Designing a nanobody against an ArsR family regulator

The target is an ArsR family transcriptional regulator from Eremococcus coleocola: MQHEHELVQIFKLLGHPIRLTIVKLLSDADHMTVGAIVDAVELPQPTVSQQLAKLKAGNIVDAERAGTNVKYSLSNPIVKQIVKDIK

The starting nanobody, numbered sequentially along its chain: QVQLVESGGGLVQAGGSLRLSCAASGYTSSIVFMGWYRQAPGKERELVAGISIRLGLTYYADSVKGRFTISRDNAKNTVYLQMNSLKPEDTAVYYCAAFVKSRSEPAYWGQGTQVTVSS

Predicted starting complex, target first:
């Protein structure tokens, strides 16, 4: 029940083409700055930042400050496994 | 340089449809994202819908999801915005915009086309 509720929330968040693409990028990298993600997806930075905020609020990614930059990484072990299986 | 020319705006009753077109000309190979912004009187310009050129990733603002569809014709360097189930709150000047490289703001803007939705 609790595990299934978490899975439903994960699929709702990943059921978005931009968010799924970001999560796939992060699965291949240890971490990425917002600028690196923006360059890879070729979307406006405010759009990417908004999607990253949703992923963070959903406990899919973590944000870590590194100097003047913020770096994002996948932190959710369920999401890590999901992305591994669908590659 | 890049020029963006919009067409398709006009007056329509609530529940109706309009289709906007944006033709890009000039050095269009530099464009990485094309989209539509809108600005209602007294409000900030907001990104409504857009598409990345290389990846085909689409973006929609929450207020238009399920009603608007963005599409692209690569052969014509043209982006279309199909606007269905229009509401009075969709009334605005709609601007085509293009990003060159990963900028936070568009490099090029069209002149805008008025969309007016009457109740």
């Amino acid at each position: 029940m609790q595990h299934e509720h978490e899975l439903v929330q994960i699929f709702k968040l990943l059921g978005h083409p931009i968010r799924l693409t970001i999560v796939k990028l992060l699965s291949d990298a240890d971490h990425m700055t917002v600028g690196a993600i923006v360059d890879a997806v070729e979307l406006p930075q405010p759009t990417v930042s908004q999607q990253l905020a949703k992923l963070k609020a959903g406990n899919i990614v973590d944000a870590e400050r590194a100097g003047t930059n913020v770096k994002y990484s996948l932190s959710n072990p369920i999401v890590k496994q999901i992305v591994k299986d669908i590659k | 340089q890049v020029q963006l020319v919009e067409s398709g705006g006009g007056l329509v009753q609530a529940g109706g449809s309009l289709r906007l077109s944006c033709a890009a000309s000039g050095y269009t190979s530099s464009i990485v994202f094309m989209g539509w912004y809108r600005q209602a009187p007294g409000k900030e310009r907001e990104l409504v819908a857009g598409i990345s050129i290389r990846l085909g990733l689409t973006y929609y603002a929450d207020s238009v999801k399920g009603r608007f569809t963005i599409s692209r014709d690569n052969a014509k360097n043209t982006v279309y915005l199909q606007m269905n189930s229009l509401k009075p709150e969709d009334t605005a000047v709609y601007y085509c915009a293009a990003f060159v490289k990963s900028r936070s703001e568009p490099a090029y803007w069209g002149q805008g086309t008025q969309v007016t939705v009457s109740s």

All structures and outcomes here are computer predictions, untested by experiment.

Q: What does Val32→Arg/Leu55→Val/Val100→Ala/Glu105→Arg do to the starting nanobody?

A: The predicted effect is positive, and this mutant becomes the working design. In CDR1, Val32 only rested against the target's Glu42, whereas arginine adds a salt bridge. In CDR2, Val55 keeps leucine's contact with target Val41 and also touches Glu42. Neither mutated CDR3 residue holds a steady contact, but the binder's Arg103 now meets target Val38 and the Gln45 backbone, while hydrogen bonds to target Ala40 and Asp39 disappear. Added positive charge plausibly suits this acidic patch, though no single mutation can take the credit.

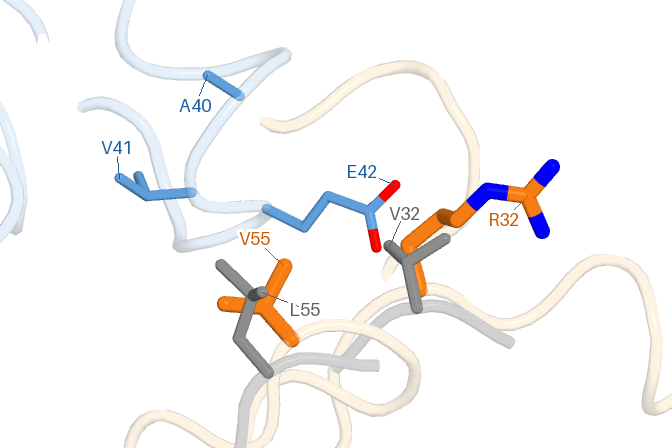
Leu55→Val and Val32→Arg beside target Ala40, Val41 and Glu42, with old side chains gray, new ones orange and target residues blue. Dashes in these pictures mark polar contacts in a single prediction; a bond that most other predictions lack is treated as absent in the text.

Q: How does the working design respond to Phe33→Asn/Ser52→Asp/Arg103→Tyr/Ser104→Ala?

A: The predicted effect is strongly negative, and no reliable binding pose emerges. Phe33 in CDR1 covered target Leu43 and Pro44, a nonpolar surface ill suited to asparagine. Ser52 in CDR2 lay against target Glu42, which may repel aspartate. The CDR3 mutations replace Arg103, which touched target Val38 and Gln45, and the marginally involved Ser104.

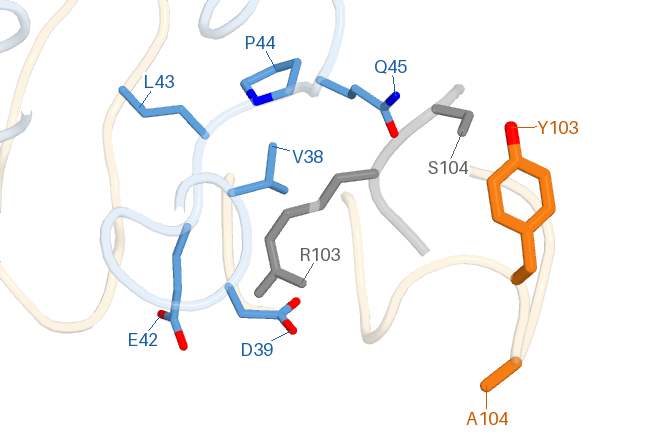
Arg103→Tyr and Ser104→Ala, overlaid on the earlier pose near target Val38, Asp39 and Gln45.

Q: What about Arg32→Lys/Ser52→Trp/Leu57→Glu?

A: The prediction is strongly negative, and the nanobody docks differently. Lys32 hydrogen-bonds to the target's Val41 backbone instead of pairing with Glu42. Trp52 lies against target His16, Ile18, Leu43 and Thr47. CDR2's Leu57 sat on target Pro17, Thr21, Val41 and Leu43, but glutamate turns to His16, Gln51, Arg19 and Lys54. Its new hydrogen bonds and salt bridges apparently cannot make up for the original fit.

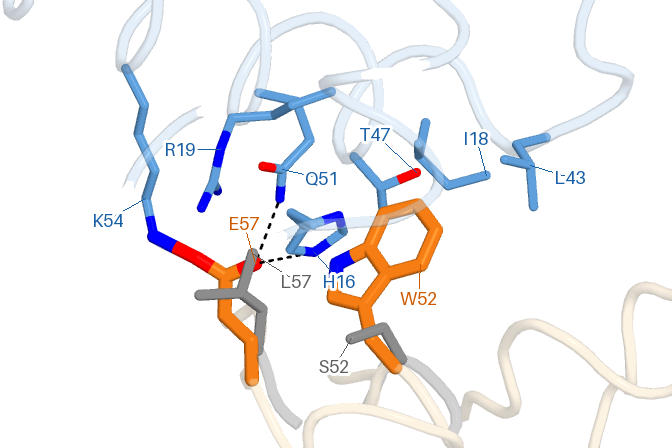
Leu57→Glu and Ser52→Trp near target His16, Ile18, Arg19 and Lys54, with the old binder overlaid on the new pose.

Q: How does Val55→Phe/Leu57→Glu/Arg103→Ile fare?

A: Its predicted effect is sharply negative, leaving the pose uncertain. Glutamate again puts a charge where leucine met a mostly nonpolar surface. Phenylalanine may crowd target Val41 and Glu42, and isoleucine removes Arg103's charge near the acidic patch.

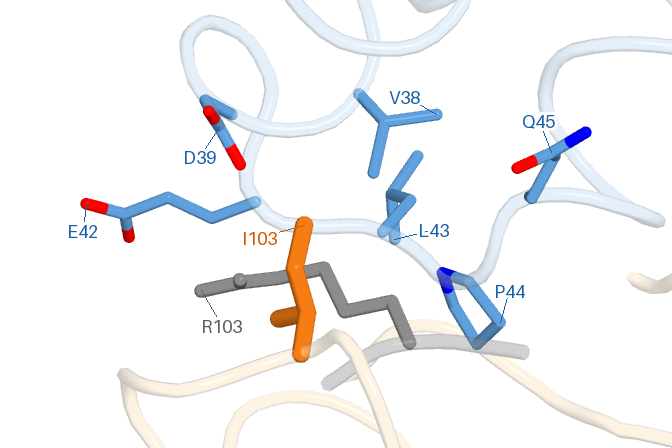
Arg103→Ile near target Val38, Asp39 and Gln45.

Q: What follows from Phe33→Asn/Arg54→His?

A: A negative effect is predicted. Asn33 still touches target Pro44 and hydrogen-bonds to the Glu42 backbone, but loses Leu43. In CDR2, His54 trades arginine's salt bridge with Glu42 for hydrogen bonds. The binder's Tyr59 shifts from target Ile18 to Leu43 and Pro44, and its Arg103 lets go. The new polar contacts seem a poor exchange for aromatic packing and charge pairing.

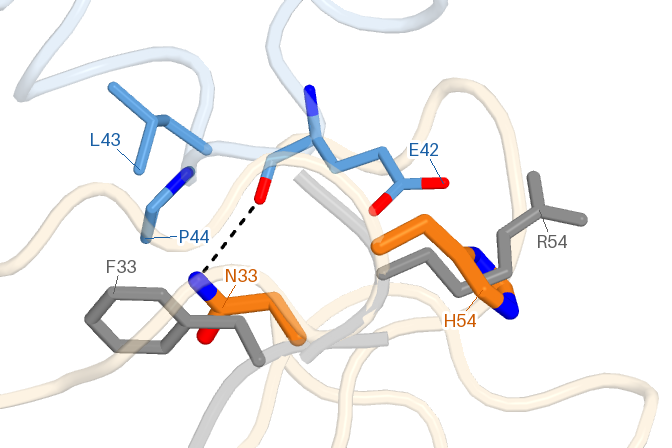
Phe33→Asn and Arg54→His beside target Glu42, Leu43 and Pro44.

Q: And Arg54→Asn/Phe99→Trp/Arg103→Lys?

A: The predicted effect is negative. Asn54 offers target Glu42 a hydrogen bond in place of a salt bridge. In CDR3, Phe99 touched target Pro44, but the larger tryptophan finds no steady partner. Lys103 loses arginine's contacts with target Val38 and Gln45, so even chemically similar replacements need not preserve a fit.

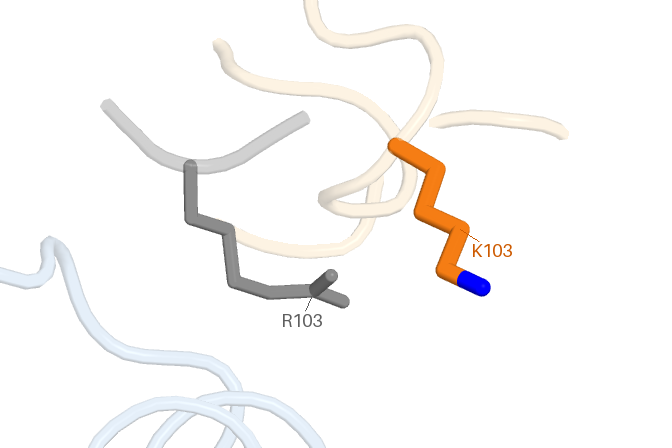
Arg103→Lys, with the old binder overlaid on the new pose and no target residue near enough to draw.

Q: What happens with Phe33→Met/Arg54→Tyr?

A: The effect is predicted to be heavily negative, with no dependable pose. Methionine is nonpolar but lacks the flat ring that lay on target Leu43 and Pro44, and tyrosine cannot form a salt bridge with Glu42. Either loss could be responsible.

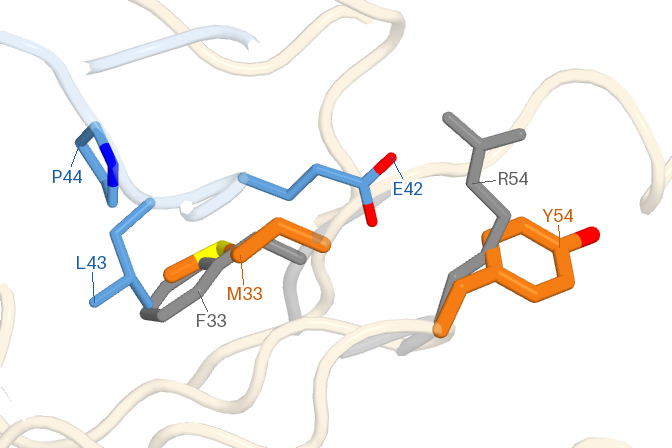
Phe33→Met and Arg54→Tyr beside target Glu42, Leu43 and Pro44.

Q: Where does Ser52→Asn/Leu57→Phe/Phe99→Ile/Arg103→Phe lead?

A: It leads to a strongly negative prediction and an unresolved pose. Positions 52 and 57 both grow where they meet the target's Val41 to Leu43 stretch, which may crowd it. Position 99 loses the ring that touched target Pro44, and position 103 loses its charge.

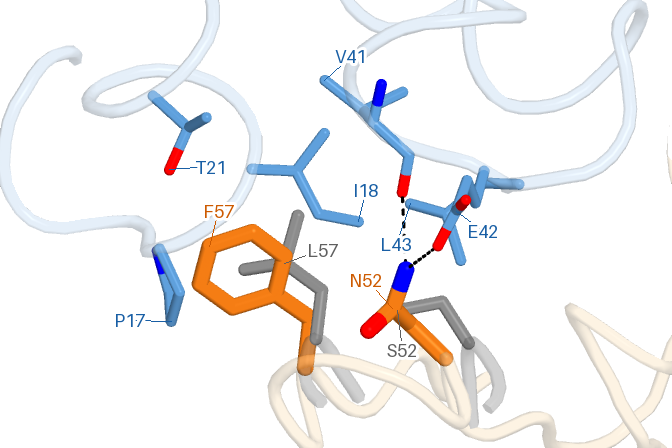
Leu57→Phe and Ser52→Asn near target Pro17, Thr21, Val41, Glu42 and Leu43.

Q: What is the effect of Ser52→Met/Arg54→Asn/Leu57→Thr/Arg103→Leu?

A: It is strongly negative in the prediction, which settles on no clear pose. Methionine adds bulk beside target Glu42, while threonine probably covers less of the surface around Pro17 and Thr21 than leucine did. Replacing the arginines also strips away positive charge, including Arg54's salt bridge.

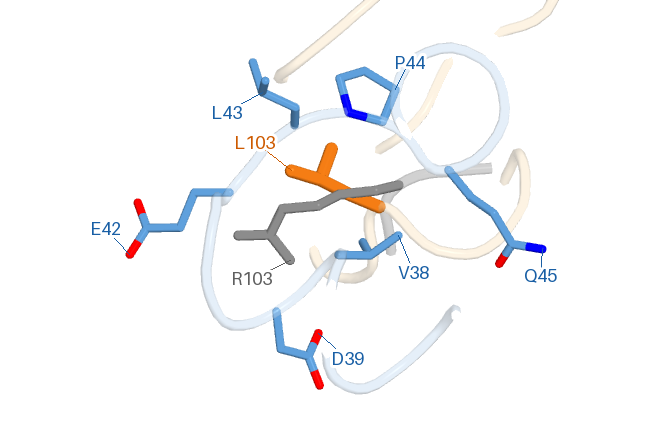
Arg103→Leu near target Val38, Asp39 and Gln45.

Q: How does Ser29→Asp/Thr58→Tyr/Ser102→Arg compare?

A: The predicted effect is positive, and all three mutations enter the working design. Positions 29 in CDR1 and 102 in CDR3 have no steady target contact before or after, and position 58 in CDR2 still only grazes target Ile18. Nearby, the binder's Ser52 now hydrogen-bonds to the backbone of target Val41 and Glu42 and touches Leu43, while Arg54 loses its salt bridge and Leu57 leaves Leu43. Any benefit looks indirect, and the contacts do not reveal which mutation supplies it.

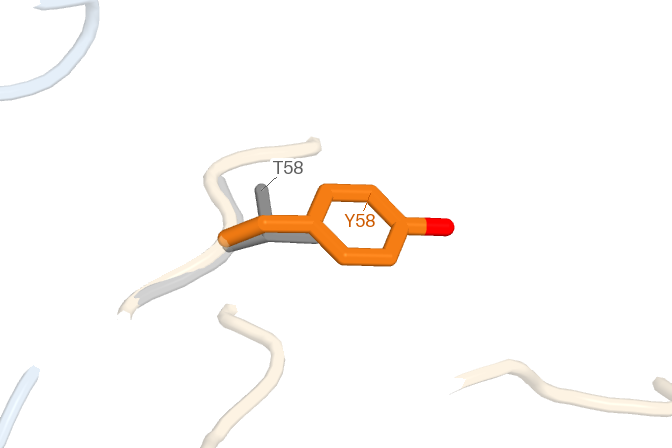
Thr58→Tyr, with no target residue within drawing distance.

Q: What does Arg32→Lys/Phe33→Ile/Ser52→Arg/Arg54→Ser do to this working design?

A: A large negative effect is predicted, without a trustworthy pose. These residues all faced the target's Glu42 to Pro44 loop, though Arg54 only lightly. Arginine at 52 suits the local charge but may be too large for serine's place against the target backbone. Arg32's salt bridge and Phe33's packing are disturbed as well.

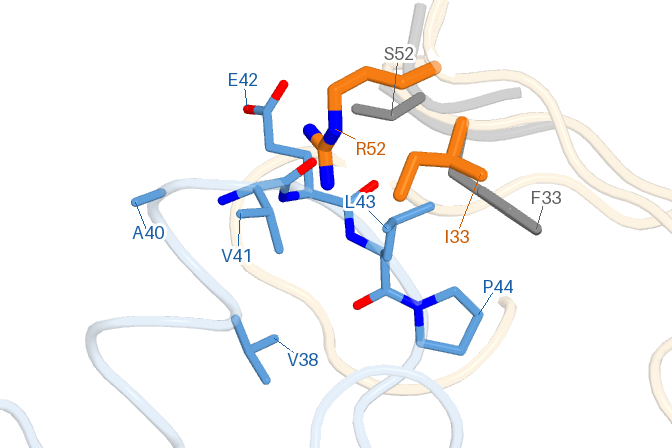
Ser52→Arg and Phe33→Ile, overlaid on the earlier pose near target Val41, Glu42, Leu43 and Pro44.

Q: What comes of Arg32→Leu/Ser52→Gly/Leu57→Trp/Tyr59→Ile?

A: The predicted effect is again strongly negative, and the pose is uncertain. Leucine cannot pair with target Glu42, and glycine lacks serine's hydrogen-bonding hydroxyl. Tryptophan may overfill Leu57's site, while isoleucine removes the CDR2 ring that lay on target Ile18 and Thr47.

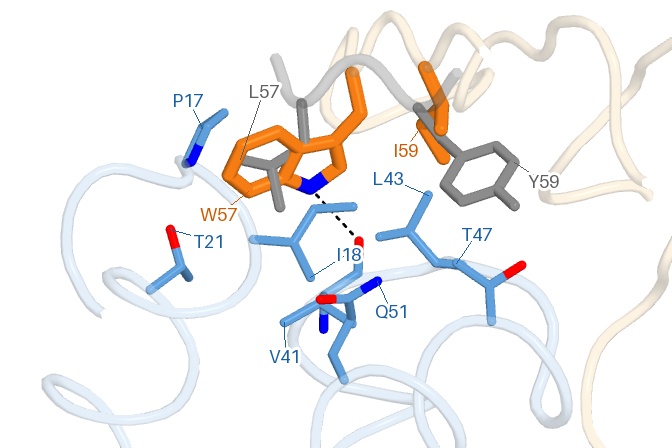
Leu57→Trp and Tyr59→Ile near target Pro17, Ile18, Thr21 and Thr47.

Q: What about Tyr59→Arg/Arg103→Thr/Ser104→Trp?

A: This mutant's predicted effect is severely negative, with no convincing pose. Arginine brings charge to tyrosine's site on target Ile18 and Thr47. Arg103 only brushed target Val38, but Ser104 made a backbone hydrogen bond with Gln45, where tryptophan may be hard to accommodate.

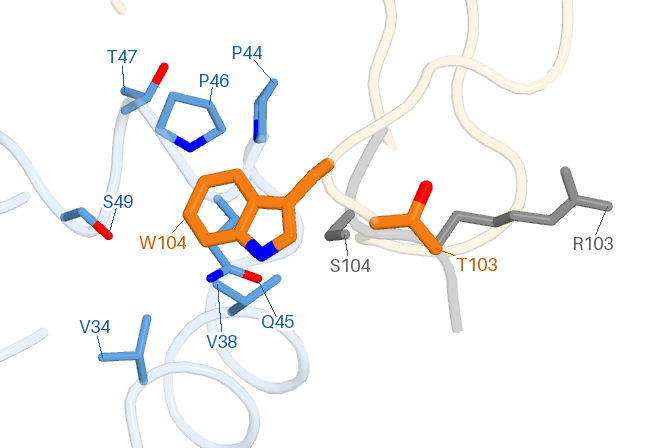
Ser104→Trp and Arg103→Thr, overlaid on the earlier pose near target Val38, Gln45 and Pro46.

Q: How does Ser104→Pro/Ala107→Leu fare?

A: The prediction is positive, making this the working design. Pro104 gives up the backbone bond to target Gln45, and Leu107, like the alanine before it, has no steady contact. However, the binder's Arg103 and Arg105 gain salt bridges to target Asp39, and Arg54 regains its bridge to Glu42. Proline restricts the backbone and may reshape CDR3 to present its arginines, although leucine could also contribute.

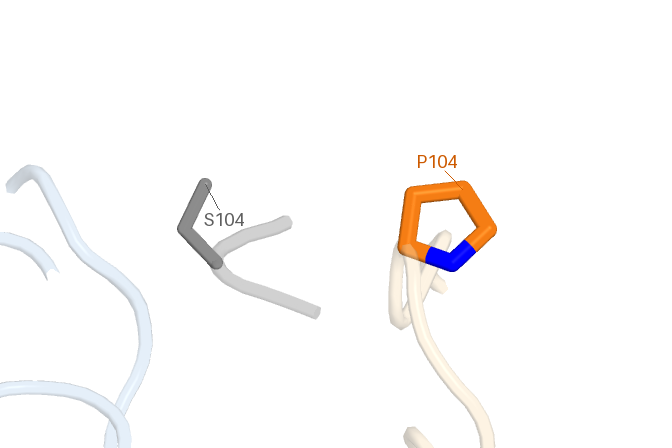
Ser104→Pro, with the old binder overlaid on the new pose and no target residue close enough to show.

Q: What happens with Val55→Leu/Arg105→Glu?

A: Restoring these starting residues has a negative predicted effect. Leu55 touches target Val41 as valine did, but Glu105 loses arginine's salt bridges to Asp39 and Glu42. The binder's Arg103 also parts from Asp39, and Ser52 and Leu57 lose some of their hold. Charge repulsion is the likelier cause, though it is not tested alone.

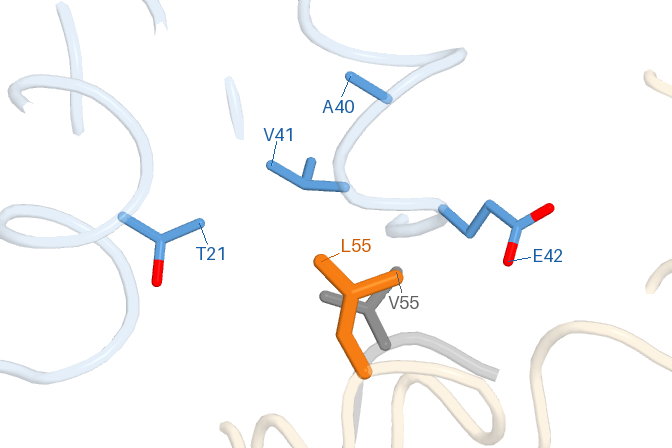
Val55→Leu near target Thr21, Ala40, Val41 and Glu42.

Q: And Arg32→His/Ser52→Leu/Arg105→Lys?

A: The predicted effect is strongly negative, and no reliable pose forms. Histidine is mostly uncharged, so it is a poorer partner for target Glu42. Leucine's side chain cannot make Ser52's hydrogen bonds to the target backbone. Lysine keeps Arg105's charge but lacks the broad guanidinium group that paired with Asp39 and Glu42.

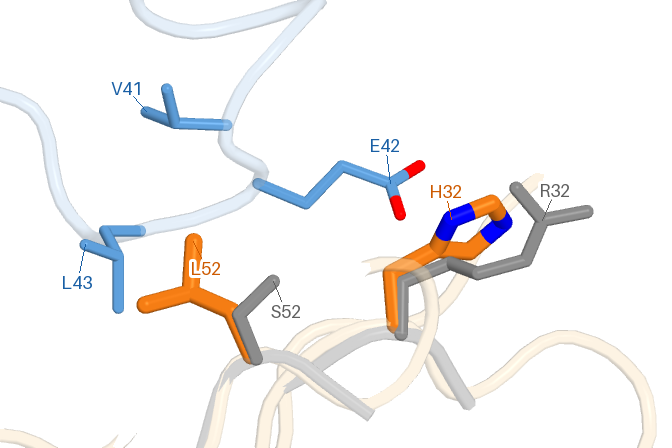
Ser52→Leu and Arg32→His, overlaid on the earlier pose beside target Val41, Glu42 and Leu43.

The best design overall carries Ser29→Asp/Val32→Arg/Leu55→Val/Thr58→Tyr/Val100→Ala/Ser102→Arg/Ser104→Pro/Glu105→Arg/Ala107→Leu. It is predicted to be far better than the start, with a confidently modelled interface.

Its sequence is: QVQLVESGGGLVQAGGSLRLSCAASGYTDSIRFMGWYRQAPGKERELVAGISIRVGLYYYADSVKGRFTISRDNAKNTVYLQMNSLKPEDTAVYYCAAFAKRRPRPLYWGQGTQVTVSS

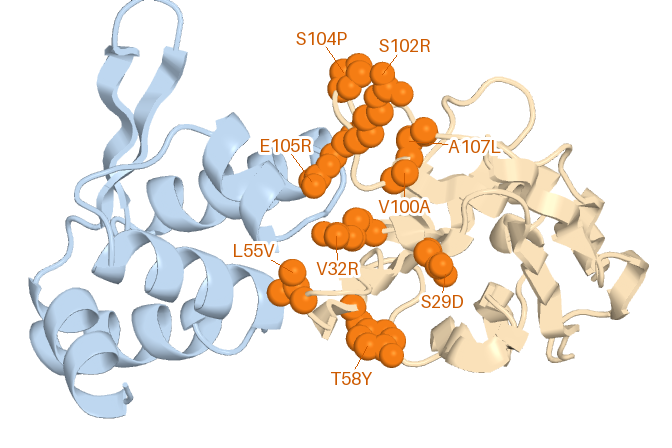
The whole final complex, with the target pale blue, the binder pale orange and side chains that differ from the start as orange spheres.

For this target, the predictions favor arginines at binder positions 32, 54, 103 and 105, facing the target's acidic Asp39 and Glu42. They favor phenylalanines at 33 and 99 against the target's Leu43 and Pro44 loop, with framework Leu47 also touching Pro44, and a small, hydrogen-bonding serine at 52 against the Val41 and Glu42 backbone. On the target's helices, they favor the binder's Val55 on Val41, Leu57 on Pro17, Thr21 and Val41, and Tyr59 on Ile18 and Thr47. Residues without steady contacts, such as the binder's Pro104, may help by positioning the others.

The predictions disfavor acidic side chains facing Asp39 and Glu42, charges on the nonpolar sites, and loss of the aromatic rings. Every mutant that replaces the binder's Ser52 or Leu57 fares far worse. Because mutations always come in groups, these preferences are inferences from the overall pattern.